How does a binder grip a protein surface that offers little to hold? The site considered here, on a BIG2 domain-containing protein from Listeria monocytogenes, mixes small residues such as alanine, threonine and valine with acidic ones. Small side chains provide little area to bury, and carboxylates are costly to pull out of water.

Target sequence: MEPTSVTVDSASKTVKVGETIKITAGVLPSGAPQDVTFTSSDEAKATVANDGTLTGVAKTTSAITVKVKTVSKPSIFKDVSVTVTDA

Starting nanobody (VHH): QVQLVESGGGLVQAGGTLKLSCAASGSISNYIIMAWYRQAPGKQRELVASISSYGIIYYADSVKGRFTISKDNAENTLYLRMNSLKPEDTAVYYCKAIIERRGLLYTYWGQGTQVTVSS

Structure prediction before any mutation:
Amino acid sequence: MEPTSVTVDSASKTVKVGETIKITAGVLPSGAPQDVTFTSSDEAKATVANDGTLTGVAKTTSAITVKVKTVSKPSIFKDVSVTVTDA
Amino acid sequence: QVQLVESGGGLVQAGGTLKLSCAASGSISNYIIMAWYRQAPGKQRELVASISSYGIIYYADSVKGRFTISKDNAENTLYLRMNSLKPEDTAVYYCKAIIERRGLLYTYWGQGTQVTVSS
Repeated sequence: MEPTSVTVDSASKTVKVGETIKITAGVLPSGAPQDVTFTSSDEAKATVANDGTLTGVAKTTSAITVKVKTVSKPSIFKDVSVTVTDA
Repeated sequence: QVQLVESGGGLVQAGGTLKLSCAASGSISNYIIMAWYRQAPGKQRELVASISSYGIIYYADSVKGRFTISKDNAENTLYLRMNSLKPEDTAVYYCKAIIERRGLLYTYWGQGTQVTVSS
């Protein structure tokens, strides 16, 4: 069964410099492979770990993107907008 | 396991200079961010300065131009050079590191070092 979509707990996330917050992702349908990858569009602003944990590195002037792709079918993904604020 | 130990605090007159050190036991080569925080009596802990593994540096507005964060990879040590100290800089200063290992993040805090700036 192939994935058809990625779900996320929020389309946008805000995190302070030096702090962490989690992107919680899922894959539909539930019978599809559930593994995802997380990729930050600018690691100098925010990094994201394999489990979806986002770290604020530097204040953003415009939001960056974390792309959440299914491993089994990378054309199936969801973008999360990320803003990093001053502590 | 990583342990962080701060040193270099003390009593200094306003206008003075101090250099704080945060020595790490264990490897910090995989850090995401290292930072200095401070907590004054009756206040919440606040970020003072941070440095990312990509060399991106942040300073709180209250310390910009006076404080300099740096890291010595050979000595496994984070520094905070504090110039032009003011009484409002009086606080316990804490070192923090966020380290990535095998896709997981680990956060470590030091025990803190007291900085007291007299007028």

Residues are numbered sequentially along each chain, not by an antibody scheme. All structures and binding effects here are computed rather than measured, and may be mistaken. Each candidate carries edits to the parent, the best binder so far, and is compared with it.

## Candidate 1

Q: What does I33W/I56W do, putting tryptophans in the binder's CDR1 and CDR2 loops? The starting design has no reliable placement on the target, so the isoleucines' partners are unknown.

A: The predicted effect is negative. The placement stays uncertain, which suggests that aromatic bulk at these positions is not enough to anchor the binder.

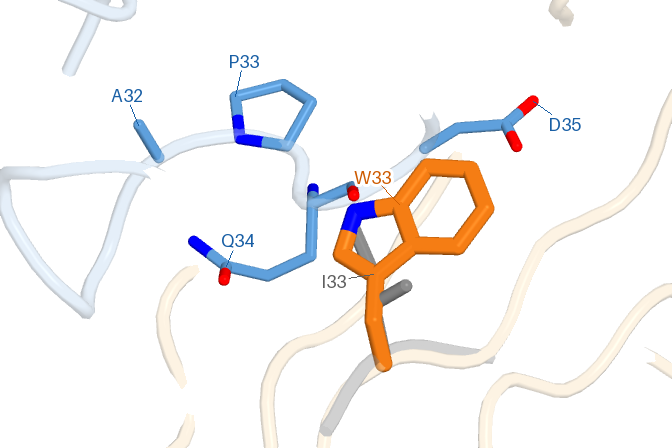
I33W in an overlay near target A32, P33, Q34 and D35, with the old side chain gray, the new one orange and target residues blue. Throughout, dashed lines are the polar contacts of just the one model drawn; the discussion ignores those that don't recur across predictions.

## Candidate 2

Q: How does Y54K/I56D fare, placing opposite charges at two CDR2 positions with no established contacts?

A: This candidate is expected to be a weaker binder. No dependable pose emerges. Charges without partners are costly to bury, though that explanation is only a guess here.

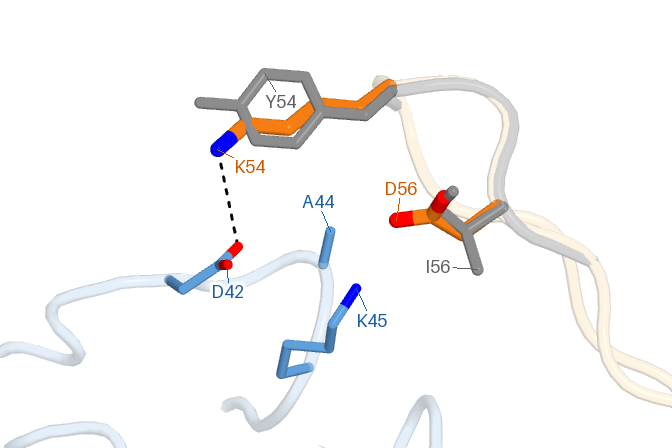
Y54K/I56D in an overlay beside target D42, A44 and K45.

## Candidate 3

Q: Binder I98 lies in CDR3, its contacts undefined. What follows from I98L, which moves the side chain's branch point?

A: The edit is predicted to destabilize the complex, and the pose remains unsettled. Since the two residues are isomers, shape or backbone preference probably matters here.

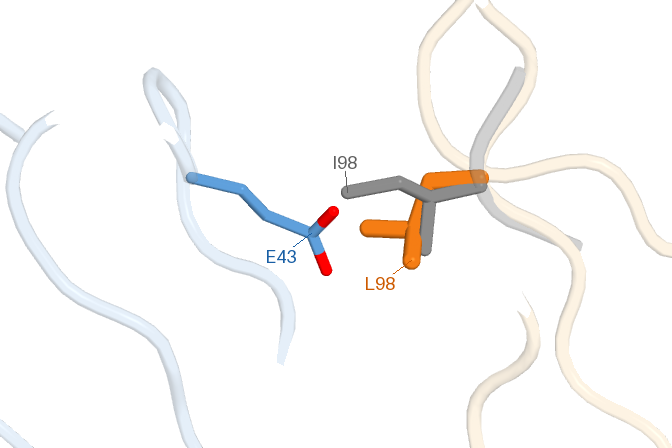
I98L in an overlay next to target E43.

## Candidate 4

Q: What about I33T, which makes this CDR1 residue, still without a known partner, smaller and more polar?

A: Its predicted effect is negative, with no trustworthy contacts to inspect. Threonine keeps isoleucine's branching, so the loss of nonpolar surface may be responsible.

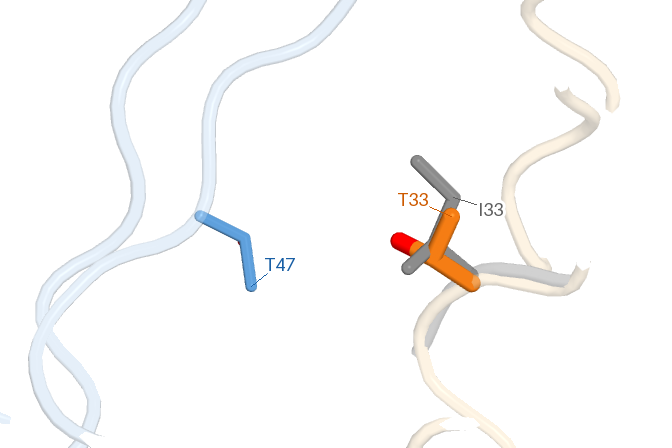
I33T in an overlay with target T47.

## Candidate 5

Q: Y58W enlarges a CDR2 ring whose neighbors on the target are unknown. How does the complex respond?

A: It is predicted to be destabilized. Tryptophan adds bulk and removes a hydroxyl, and the uncertain pose cannot tell us which matters.

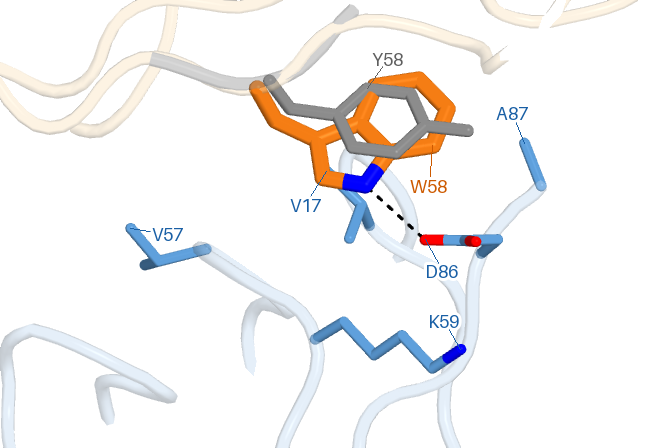
Y58W among target V17, V57, K59, D86 and A87.

## Candidate 6

Q: Neither S50 in CDR2 nor L104 in CDR3 has an assigned contact. What happens when S50Q/L104F enlarges both?

A: A weaker binder is expected. It finds no clear orientation, and the effects of the two edits cannot be separated.

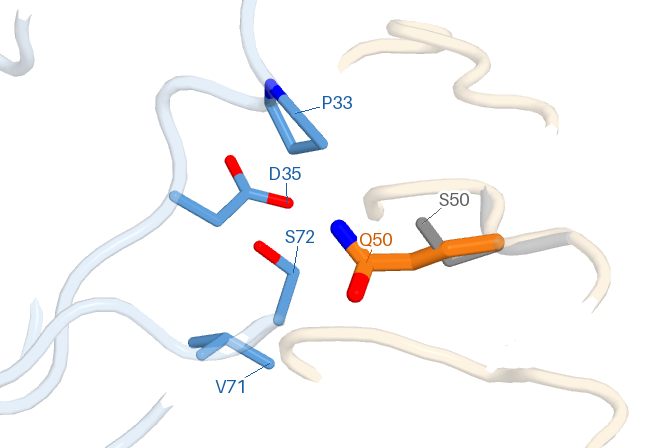
S50Q in an overlay near target P33, D35, V71 and S72.

## Candidate 7

Q: I32V trims one carbon from a CDR1 residue with undetermined contacts. Which way does the prediction move?

A: The predicted effect is negative. The binder is still not reliably placed, so no contact explains the result.

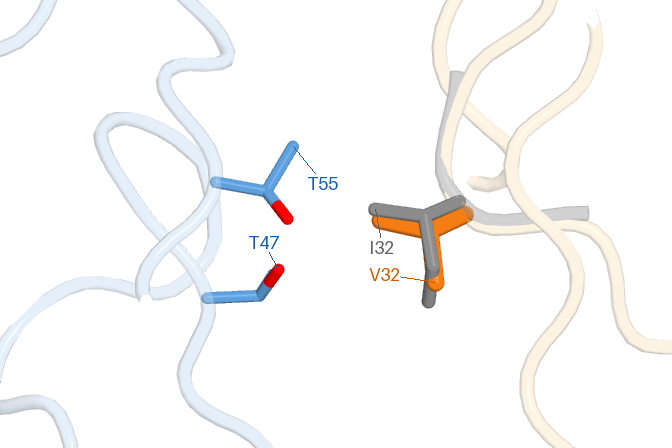
I32V beside target T47 and T55.

## Candidate 8

Q: What does I33T/S50Y do, pairing the CDR1 threonine with a new CDR2 ring at positions whose partners remain unknown?

A: The pair is predicted to destabilize the complex and leaves the pose unresolved. The tyrosine apparently cannot make up for I33T, which is also unfavorable alone.

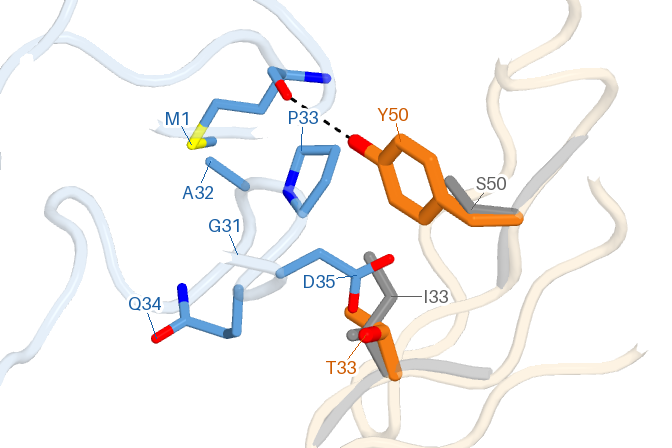
I33T/S50Y in an overlay near target M1 and G31 through D35.

## Candidate 9

Q: Binder I56 has no established contact. What if I56G removes its side chain altogether?

A: The result is expected to be a weaker binder, again without a credible pose. Glycine gives up nonpolar surface and loosens the backbone, and either could contribute.

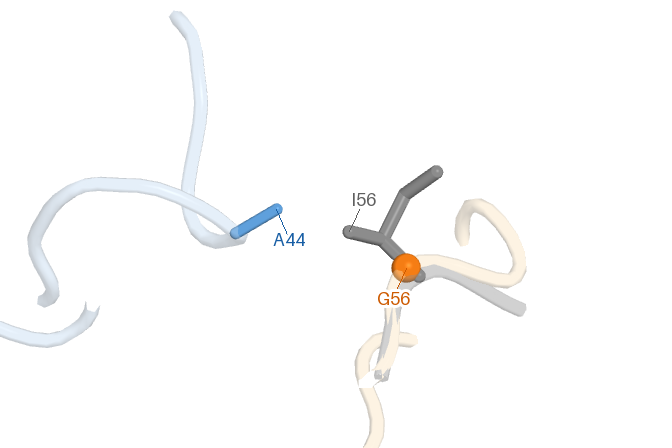
I56G in an overlay beside target A44.

## Candidate 10

Q: I33N/L105A takes hydrophobic bulk from CDR1 and CDR3, where contacts are undefined. What is the effect?

A: It is predicted to be negative. The docking remains doubtful, and although lost nonpolar area is a plausible cause, neither edit can be singled out.

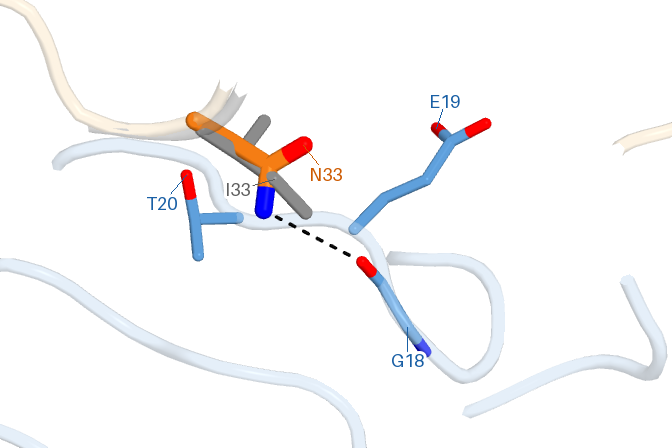
I33N in an overlay with target G18, E19 and T20.

## Candidate 11

Q: Y54F/L105E removes a CDR2 hydroxyl and adds a CDR3 acid, both at positions with unknown partners. How does it compare?

A: These edits are predicted to destabilize the complex. No firm pose appears, but repulsion between the glutamate and the acidic target is one possibility.

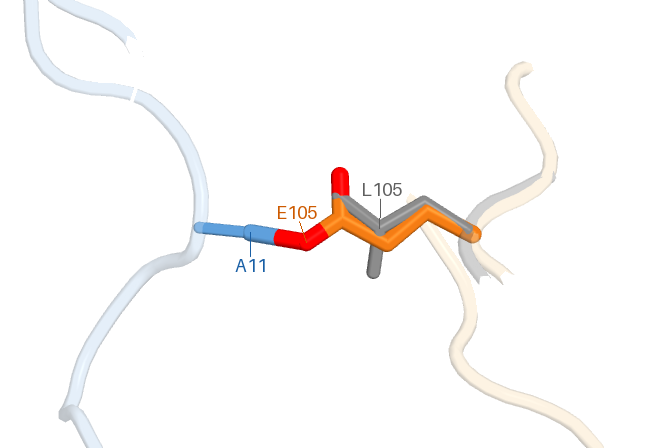
L105E in an overlay near target A11.

## Candidate 12

Q: What about Y54F/G103R, which gives CDR3 a positive charge? Neither old residue has a defined contact.

A: The predicted effect is negative, and the placement stays ambiguous. Adding positive charge evidently does not guarantee a gain, though losing the hydroxyl or the flexible glycine could mask a benefit.

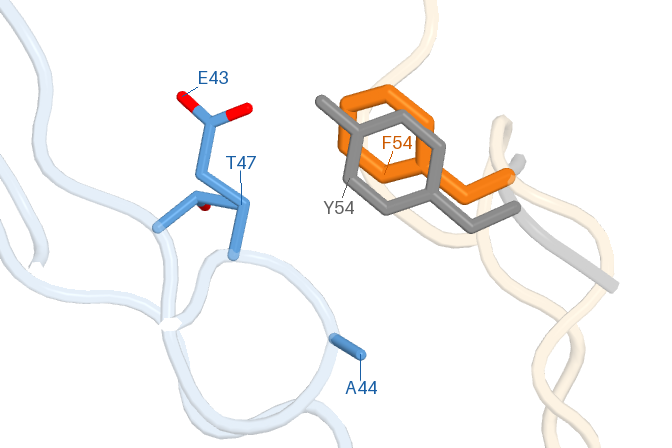
Y54F beside target E43, A44 and T47.

## Candidate 13

Q: Y54N replaces the CDR2 ring, its partners still unassigned, with a short amide. What do you expect?

A: This is expected to be a weaker binder. There are no reliable contacts to read, but the single edit hints that the tyrosine is useful.

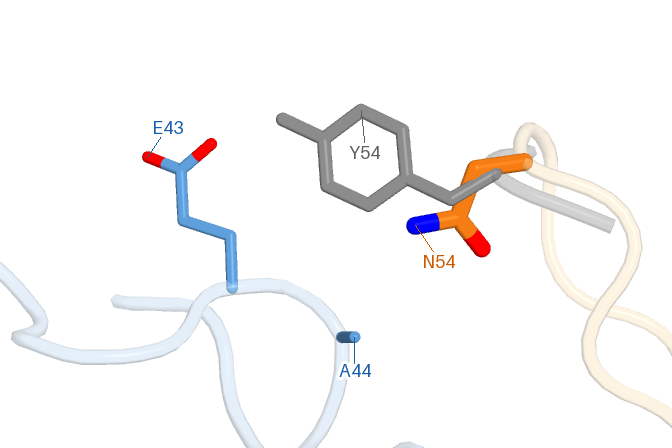
Y54N next to target E43 and A44.

## Candidate 14

Q: S53K replaces a CDR2 serine, its partners also unassigned, with a long cationic side chain. What do you expect?

A: The predicted effect is positive, and this candidate becomes the parent. The binder now has a pose that can be interpreted, yet K53 makes no consistent contact with the target. Long-range attraction to the acidic surface might contribute, but direct contacts do not explain the gain.

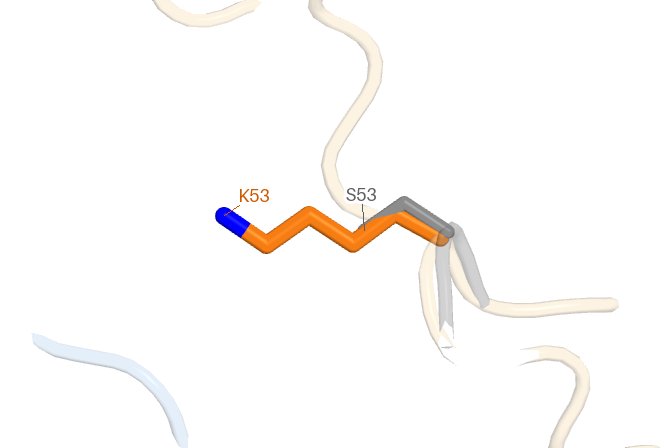
S53K, with no target residue near enough to draw.

## Candidate 15

Q: In the parent, binder I33 rests against target G18. What does its isomer do in I33L?

A: The edit is predicted to stabilize the complex and is carried forward with S53K. L33 touches both G18 and T55 of the target. Elsewhere, binder Y58 gains a hydrogen bond to the backbone of target A87, and binder L104 settles against target D51.

Leucine probably fits because it stays nonpolar while branching farther from the backbone. That agrees with the unfavorable threonine, although tryptophan and asparagine appear here only alongside other edits.

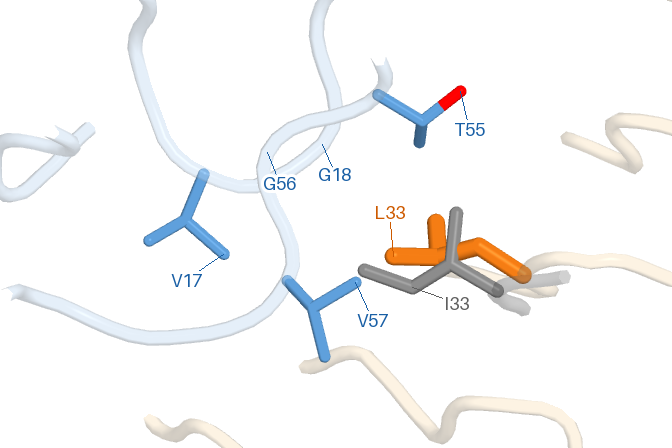
I33L among target V17, G18, T55, G56 and V57.

## Candidate 16

Q: Binder Y54 lies against target E43 and hydrogen-bonds to it. Binder K96, in CDR3, forms a salt bridge with target E19 and a hydrogen bond to the G18 backbone. What does Y54H/K96D do?

A: It is expected to be a far weaker binder, so the parent stays. The defined pose disappears. Aspartate cannot donate lysine's hydrogen bond and would likely repel target E19, while histidine may not reach E43 as tyrosine does. The charge reversal is a natural suspect, but neither edit is tested alone.

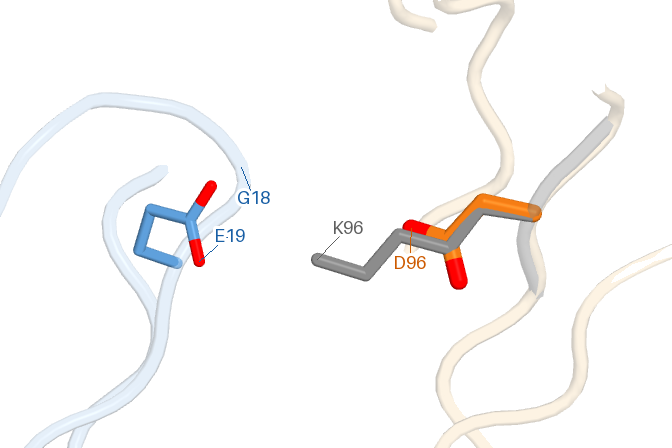
K96D in an overlay beside target G18 and E19.

## Candidate 17

Q: Binder I32 contacts target T47 and T55, while E100 in CDR3 has no lasting partner. What does I32V/E100R do?

A: The pair is predicted to stabilize the complex, and both edits join the parent. R100 forms a salt bridge with target E43 and a hydrogen bond to the backbone of target V48. V32 keeps only the T47 contact.

The wider interface shifts too. Binder Y54, I56 and Y58 gain packing against target A44, A58 and A87, respectively. Binder L33 leaves target G18, and the hydrogen bonds from binder Y37 to target E19 and binder Y54 to target E43 are lost.

Arginine plausibly helps by replacing an acid near target E43 with a complementary charge. I32V alone is unfavorable in the starting design, which supports that reading, but neither edit is isolated in this parent.

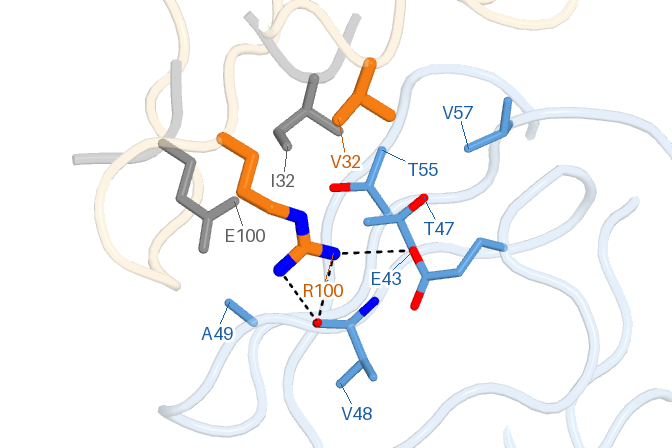
I32V/E100R with target E43, T47, V48, A49, T55 and V57.

## Candidate 18

Q: In CDR2, binder S50 only grazes target V17, and S52 just brushes target V57. What does S50D/S52N do?

A: The predicted effect is strongly negative, and the parent is kept. The candidate can no longer be placed reliably. Larger polar groups may crowd the valines or shed water without finding hydrogen-bond partners, though the blame cannot be divided between the edits. A light contact need not mean spare room.

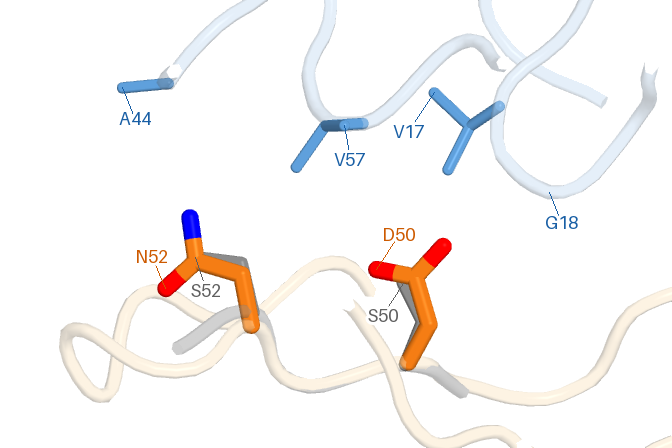
S50D/S52N in an overlay near target V17, G18, A44 and V57.

## The resulting design

The best design is candidate 17, carrying I32V/I33L/S53K/E100R. It is expected to be a far stronger binder than the start, and its interface is modelled with confidence.

Final sequence: QVQLVESGGGLVQAGGTLKLSCAASGSISNYVLMAWYRQAPGKQRELVASISKYGIIYYADSVKGRFTISKDNAENTLYLRMNSLKPEDTAVYYCKAIIRRRGLLYTYWGQGTQVTVSS

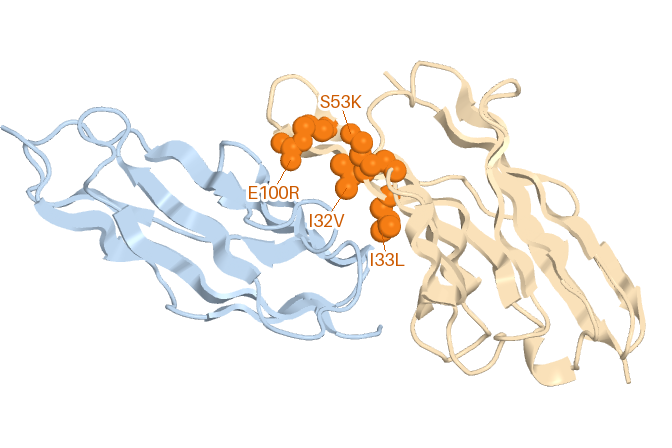
The whole final complex, with the target pale blue, the binder pale orange and side chains that differ from the start as orange spheres.

## What this target wants

The predictions favor cationic side chains placed near the target's acids and exposed backbone. Binder R100 engages target E43 and the V48 backbone, while binder K96 and framework Y37 hydrogen-bond to the backbone of target G18. Binder G103 adds a backbone-to-backbone hydrogen bond with target N50. Lysine is also favored at binder position 53, despite lacking a steady partner.

Around these links, the models favor aliphatic and aromatic side chains spread across the site. In CDR3, I98 covers target T55, L104 meets target D51, and L105 lies over target T47, A49 and T53. In CDR2, Y54 sits on target E43 and A44, I56 on target A58, and Y58 on target D86 and A87. Binder V32 touches target T47, framework L47 reaches target V17 and A87, and leucine is preferred at binder position 33.

The predictions argue against shrinking binder Y54 or I56, reshaping I98, enlarging Y58 or making position 33 polar. With less certainty, because the evidence comes from paired edits, they also favor keeping binder S50 and S52 small and avoiding acids at positions 96 and 105.